# A helical minibinder and its interface with a Wbl-type protein

The surface we are covering belongs to the 4Fe-4S Wbl-type domain-containing protein of *Aquamicrobium defluvii*. It is mostly helical, with exposed aromatic and aliphatic side chains beside a stretch of alanines, glycines and basic residues. An 83-residue minibinder lays two helices across it.

Target sequence: MFPVRRWPLTDLVWRQFETFDLVMELARVDMACAARMDGGKAMAEARRTCLHCQVRERCRSLLARGAHPGEVMAICPNAHFFAQCARMKDHGSAAPDGPR

Starting binder: QSKPAEEVKDYFKFFDDFLDEVIEIIKKEMKKIIKEIQDKSPSHKDASKLKKAIEEEPESEIKELKKMLKKFAFKAVEIILNN

Co-folded model of the target and the binder:
């Protein structure tokens, strides 16, 4: 089964749904938190934002190169949403230069 | 266990409606982009080809896309159920 089609609408939607999940994985987003926020409405709005993203190609290029999460979050319009649900195993690991 | 079951049911209903809305929004955005290209270069072959592909995108392909995208909803549901 091939999830990607040559039709421009299906290709764009599929790519951005996949990209959204890759960014969540990269940013170590707590999926349970994200899925439950506002009864699922917050994640649906975030996915809509990702579909309209003006930096789609830059984002995909960063992901393909294995860029640091900070680089992706600097351009991602969903950075605020992902930060609300980011799960940190040890406090401060996302900001190693900021002890407080 | 009734709380997780209610969250899952609400999530599926919301996600299905969301996918319909997404399809409409993307169609509108793509048509807007095509119009801008045609206004700048009326004989541009790529704009005409893209417009035709969007307008001829079959309902069956859209339905298949929605079915495949529901896998993301199933992934979220599995996580909610496992807490």
């Amino acid at each position: 089964m091939f999830p990607v089609r040559r039709w421009p609408l299906t290709d764009l939607v599929w790519r951005q749904f996949e990209t959204f999940d890759l960014v969540m994985e990269l940013a170590r987003v707590d999926m349970a938190c994200a899925a439950r926020m506002d009864g699922g409405k917050a994640m649906a709005e975030a996915r809509r934002t990702c579909l309209h993203c003006q930096v789609r190609e830059r984002c995909r290029s960063l992901l393909a190169r294995g860029a640091h999460p900070g680089e992706v979050m600097a351009i991602c319009p969903n950075a605020h949403f992902f930060a609300q649900c980011a799960r940190m195993k040890d406090h401060g690991s996302a900001a190693p230069d900021g002890p407080r | 266990q009734s709380k997780p079951a209610e969250e899952v049911k609400d999530y599926f209903k919301f996600f299905d409606d969301f996918l319909d809305e997404v399809i409409e929004i993307i169609k509108k955005e793509m048509k807007k982009i095509i119009k801008e290209i045609q206004d700048k270069s009326p004989s541009h072959k790529d704009a005409s080809k893209l417009k035709k592909a969007i307008e001829e995108e079959p309902e069956s392909e859209i339905k298949e896309l929605k079915k495949m995208l529901k896998k993301f909803a199933f992934k979220a549901v599995e996580i909610i159920l496992n807490n």

Every structure and change in binding here is a prediction, not a measurement. Mutations are always in the binder, and each variant is compared with the baseline, the best design so far.

## The ends of the interface and helix 2

Q: Are K27W, A53V and N83F likely to reinforce the interaction?

A: No, they are predicted to undermine it. The original residues only graze target L9, W7 and R36, respectively. The variant cannot be placed reliably, and such faint contacts do not explain why.

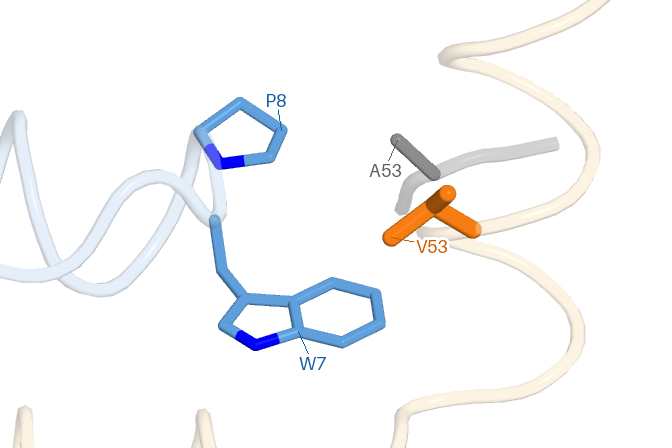
A53V near target W7 and P8, overlaid on the earlier pose, with the old side chain gray, the new orange and target residues blue. Only one of the repeated predictions is pictured each time, with dashes for its possible hydrogen bonds; the description keeps to bonds found in a majority of the models.

Q: How do K71G and F72L affect binding strength?

A: Predicted strength is about unchanged, so the baseline stays. Binder position 71 makes no lasting contact either way. Binder F72 spans target W14, F17, E18 and D21, whereas the smaller leucine reaches only F17. Binder K75 also loses its salt bridge to target D21. These losses appear tolerable here.

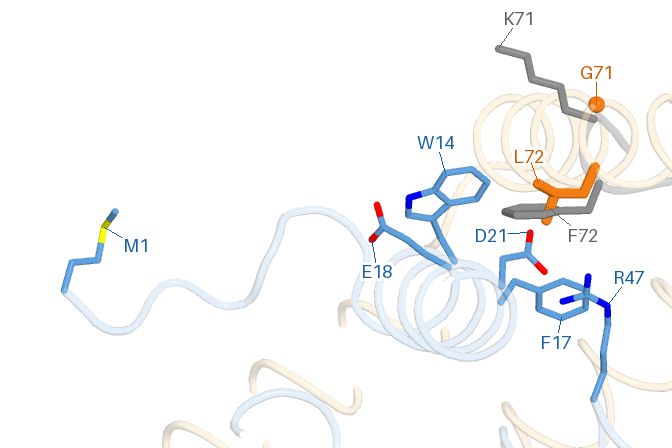
F72L and K71G with target W14, F17, E18 and D21.

Q: What is the net effect of E7I, P58F and A76P?

A: A large predicted gain, making this the baseline. Binder I7 still lies against target R36, without glutamate's salt bridge, and F58 only brushes target W7, where proline rested. Binder P76 settles against target M31 and A35, whereas alanine merely grazed A35. Better nonpolar packing late in helix 2 may be responsible, but no mutation is tested alone.

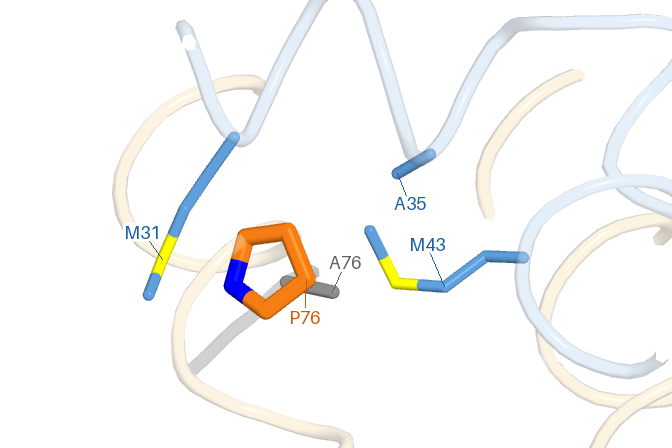
A76P with target M31, A35 and M43.

Q: Would D10E, M68I and K75E compromise the binder's hold?

A: Yes, severely, by prediction, and no reliable arrangement emerges. In the baseline, binder D10 skims target G39, M68 rests on target W14, and K75 pairs with target D21. Glutamate at 75 would face another negative charge, so repulsion plausibly contributes.

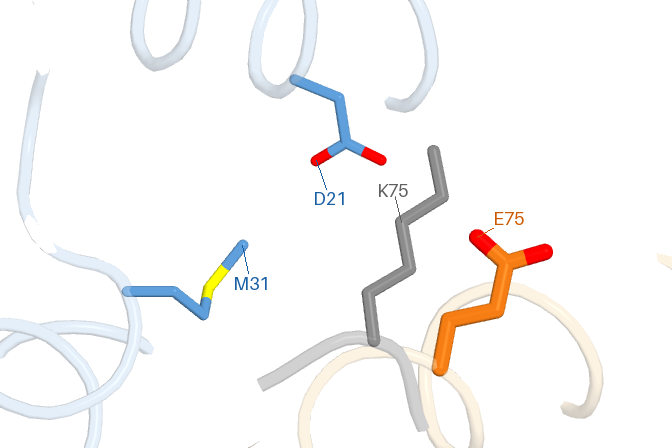
K75E with target D21 and M31.

## The middle of the site, around target V13 and F17

Q: Is the interaction likely to be reinforced by D10E, F15Y and M30L?

A: No, it is expected to be greatly undermined. These helix 1 positions keep their respective target partners, G39, F17 and W7, so the contacts leave the loss unexplained.

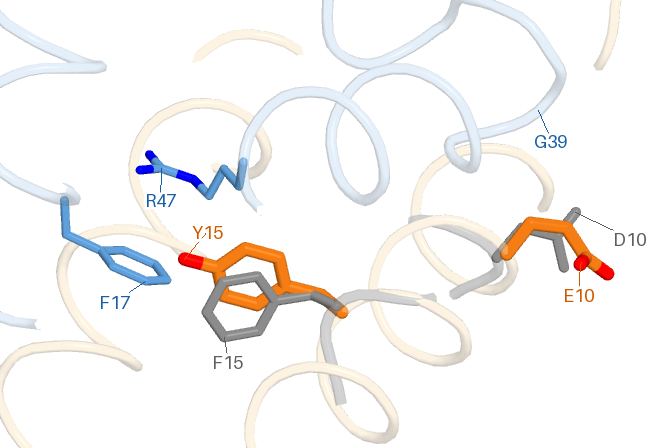
F15Y and D10E with target F17, G39 and R47.

Q: What impact do F15L and E29T have on binding strength?

A: Computed strength falls sharply. In the baseline, binder F15 meets target F17, and binder E29 lies against target L9. Smaller replacements might leave gaps, though the variant's placement is too uncertain to tell.

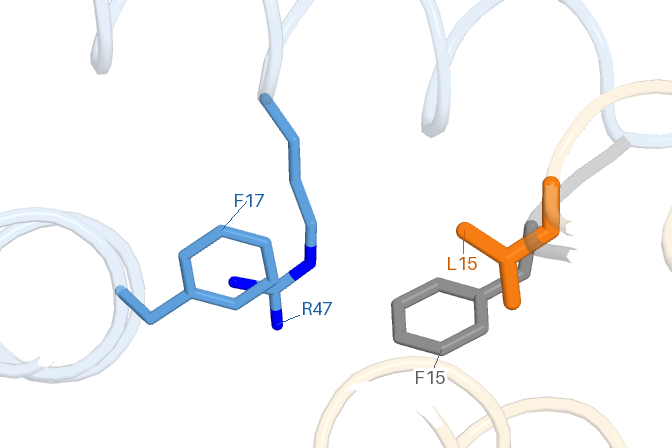
F15L with target F17 and R47.

Q: What is the net result of adding D10N and L69F to the baseline?

A: A large predicted loss. Binder position 10 still skims target G39. On helix 2, L69 fits against target V13 and F17, but phenylalanine makes no stable contact. The rigid ring may not fit where leucine does: a larger hydrophobic residue need not pack better.

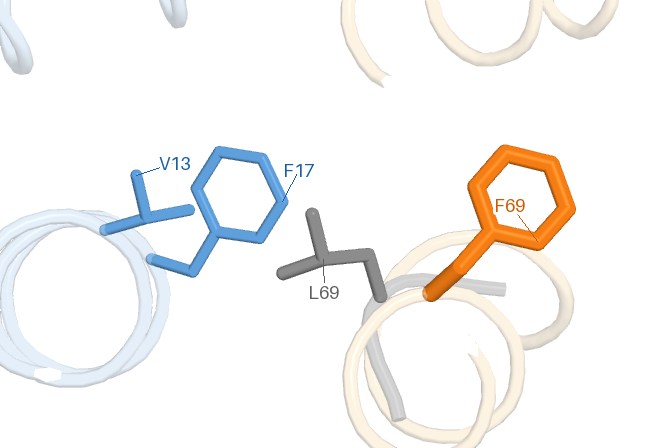
L69F with target V13 and F17.

Q: Would F15H and I37A loosen the hold?

A: Yes, the modelled hold weakens. Binder position 37 stays off the interface, while H15 leaves target F17 for M43 and A44. A smaller, more polar ring seems a poor substitute for phenylalanine against that aromatic partner.

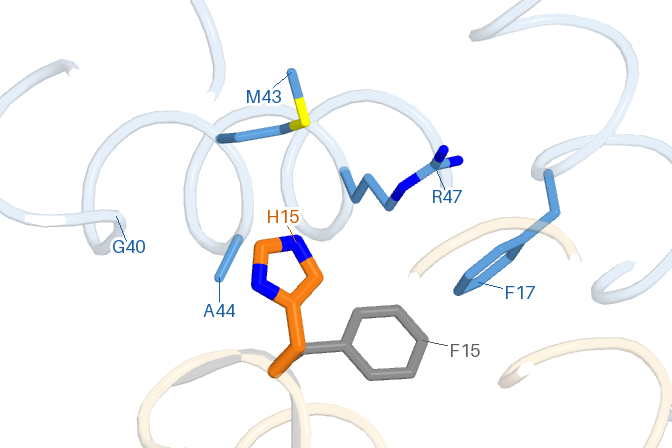
F15H with target F17, M43 and A44.

Q: Are D10G and L65V likely to strengthen the interaction?

A: No, it is predicted to be far weaker, with no dependable placement. Binder L65 nestles among target T10, V13 and W14, which the shorter valine may struggle to reach. Both replacements also tend to destabilize helices.

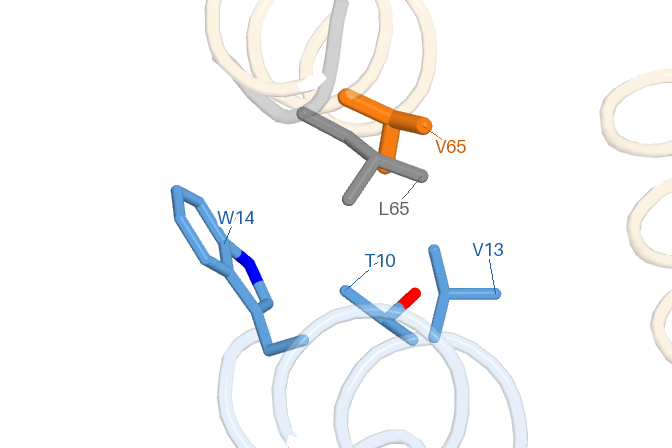
L65V with target T10, V13 and W14.

## The target's W7 and glycine loops and adjoining helices

Q: How does binding strength respond to I26L and E61Q?

A: Predicted strength increases, and both mutations enter the baseline. Binder L26 keeps target L9 but lets go of T10. Binder E61 hydrogen-bonds to target T10; Q61 instead bonds to the backbone of target W7 and lies against R6 and W7. An amide can both donate and accept hydrogen bonds, which may suit this loop, though either mutation could drive the gain.

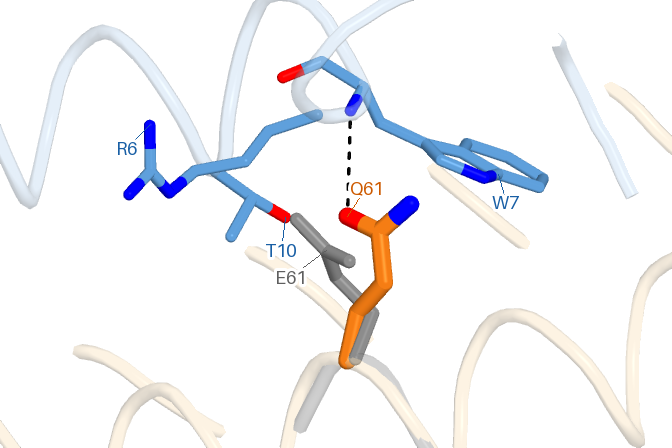
E61Q with target R6, W7 and T10.

Q: On balance, what do Y11L, F72H and N83Y do to binding?

A: They bring a large computed loss and an uncertain placement. In the baseline, binder Y11 covers target A35 and M43, F72 covers target F17, E18 and D21, and N83 grazes target R36. Since leucine is tolerated at 72 in an earlier variant, histidine's polarity or the other mutations are likelier causes than the loss of phenylalanine itself.

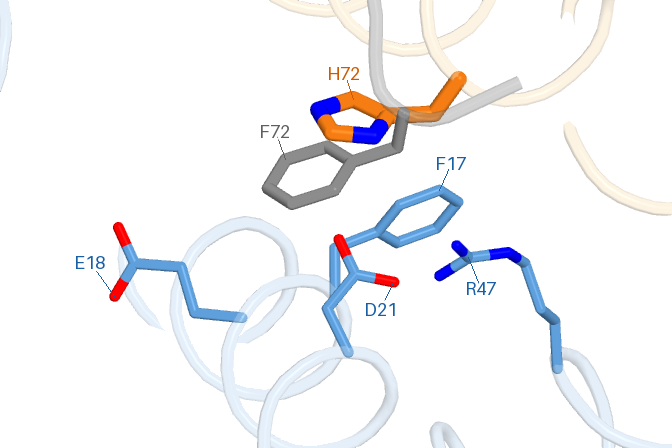
F72H with target F17, E18 and D21.

Q: Would F14A, M30K and S60E compromise the hold?

A: Unlikely; it is predicted to tighten, and this becomes the baseline. Binder A14 keeps phenylalanine's contacts with target G40 and K41, suggesting that a methyl group suffices there. Binder K30 reaches target W7, which methionine does not steadily touch in the preceding baseline; lysine's long chain often lies well along aromatic rings. Binder position 60 remains off the interface. We cannot separate the contributions.

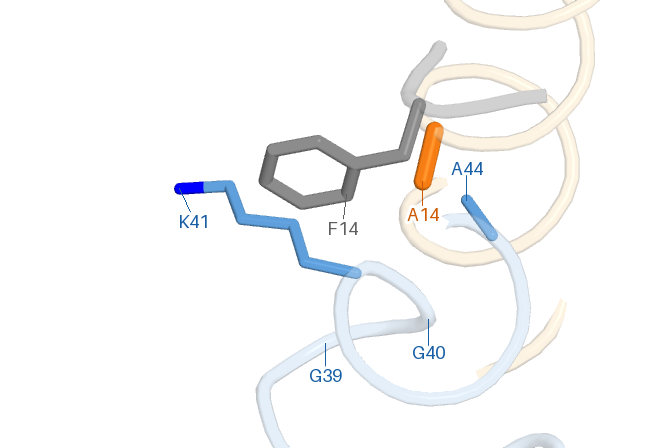
F14A with target G39, G40, K41 and A44.

Q: Should we expect E57Q and I80M to reinforce the interaction?

A: No, the prediction leaves it about as is, and neither is kept. Binder Q57 adds a hydrogen bond to target W7, and M80 extends beyond target A32 to A35 and R36. Extra contact does not guarantee improvement.

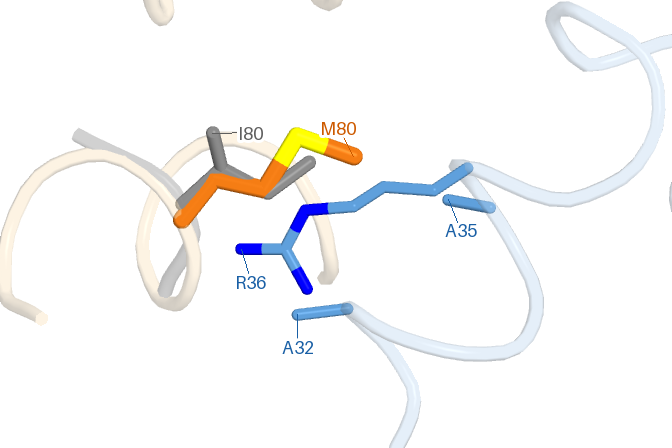
I80M with target A32, A35 and R36.

Q: What happens to binding strength with D10N, I33Y and K75L?

A: Modelled strength drops steeply. Binder N10 gains a hydrogen bond to the backbone of target G39, and position 33 stays on target W7. Binder L75 keeps target M31 but cannot pair with D21, while binder Y11 loses target A35 and binder A14 loses target G40 and K41. The salt bridge disappears harmlessly in the K71G/F72L variant, so its loss may not be the whole explanation.

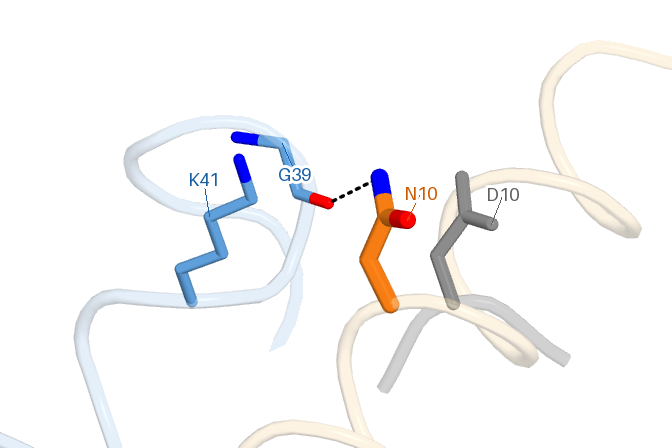
D10N with target G39 and K41.

## The periphery and the patch around target A35

Q: What is the net effect of I37V and L50S?

A: Essentially none is predicted, and the baseline stands. Neither position steadily touches the target before or after, which probably explains the tolerance.

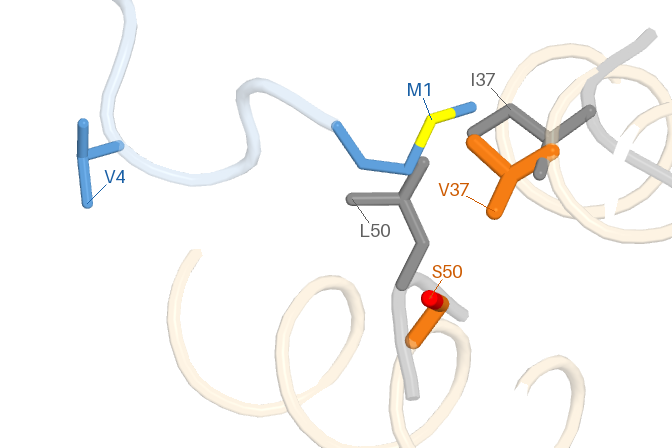
I37V and L50S with target M1 and V4.

Q: Would Y11E, M68R and L69H weaken the hold?

A: Yes, the predicted hold is far weaker, and the binder shifts. Its residue 11 leaves target A35 and M43 for R36, G39 and G40. Binder R68 stays on target W14, but H69 loses target V13 and F17. Charged or polar groups probably suit these nonpolar patches poorly.

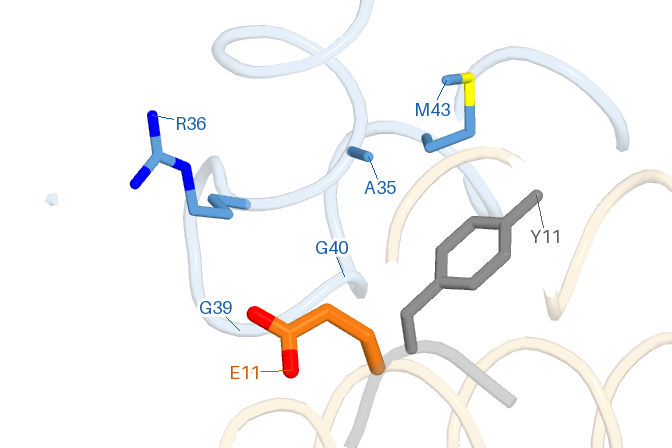
Y11E with target A35, R36, G39, G40 and M43.

Q: Are K3E and Y11T likely to reinforce the interaction?

A: No, they are predicted to undermine it badly. Binder position 3, in a loop, has no lasting target contact either way. Binder T11 only skims target A35, G39 and G40, and seems too short to replace tyrosine against target A35 and M43.

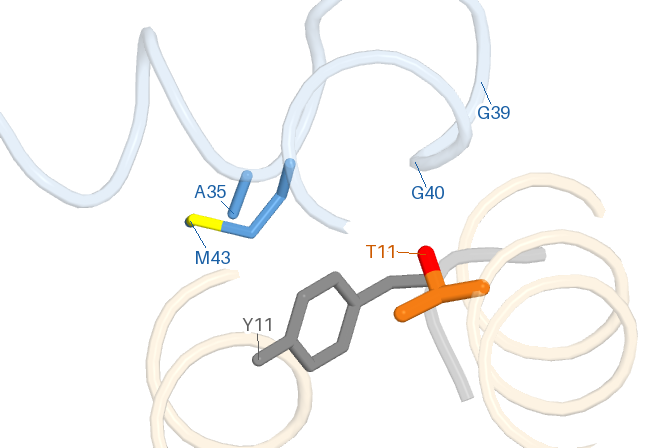
Y11T with target A35, G39, G40 and M43.

## The whole interface

The best design carries E7I, F14A, I26L, M30K, P58F, S60E, E61Q and A76P. Its interface is confidently modelled, and it is predicted to bind far better than the start.

Final binder: QSKPAEIVKDYFKAFDDFLDEVIEILKKEKKKIIKEIQDKSPSHKDASKLKKAIEEEFEEQIKELKKMLKKFAFKPVEIILNN

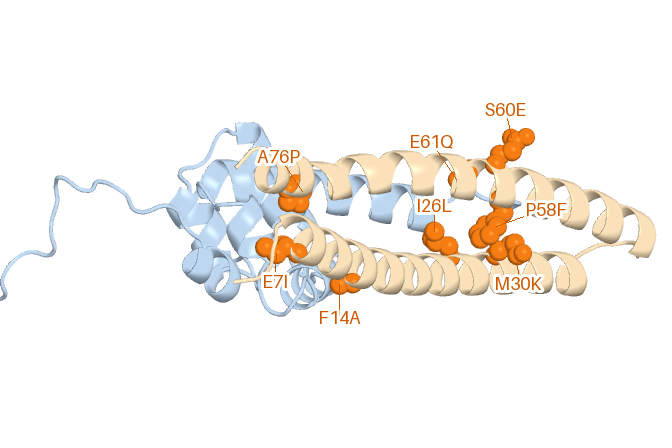
The final complex, with the target pale blue, the binder pale orange and mutated side chains as orange spheres.

What does this target want? The predictions favor a hydrophobic center, with binder F15 against target F17 and leucines at 65 and 69 over target V13, W14 and F17. They also favor binder Y11 on target A35 and M43, and K75 opposite target D21. Binder F18, V22 and E21, the last paired with target R48, also line the interface but go untested.

Around that center, the favored combinations put nonpolar I7 and P76 against the target's M31–R36 stretch, small A14 beside target G40, L26 on target L9, and K30, F58 and Q61 around target W7.

Because mutations come in groups, each preference is an inference. With that caution, the predictions argue against replacing binder Y11 or F15, shortening L65, putting a ring at 69 or removing the positive charge at 75. Every variant that replaces binder D10 also fares far worse, so aspartate is the safer choice beside target G39.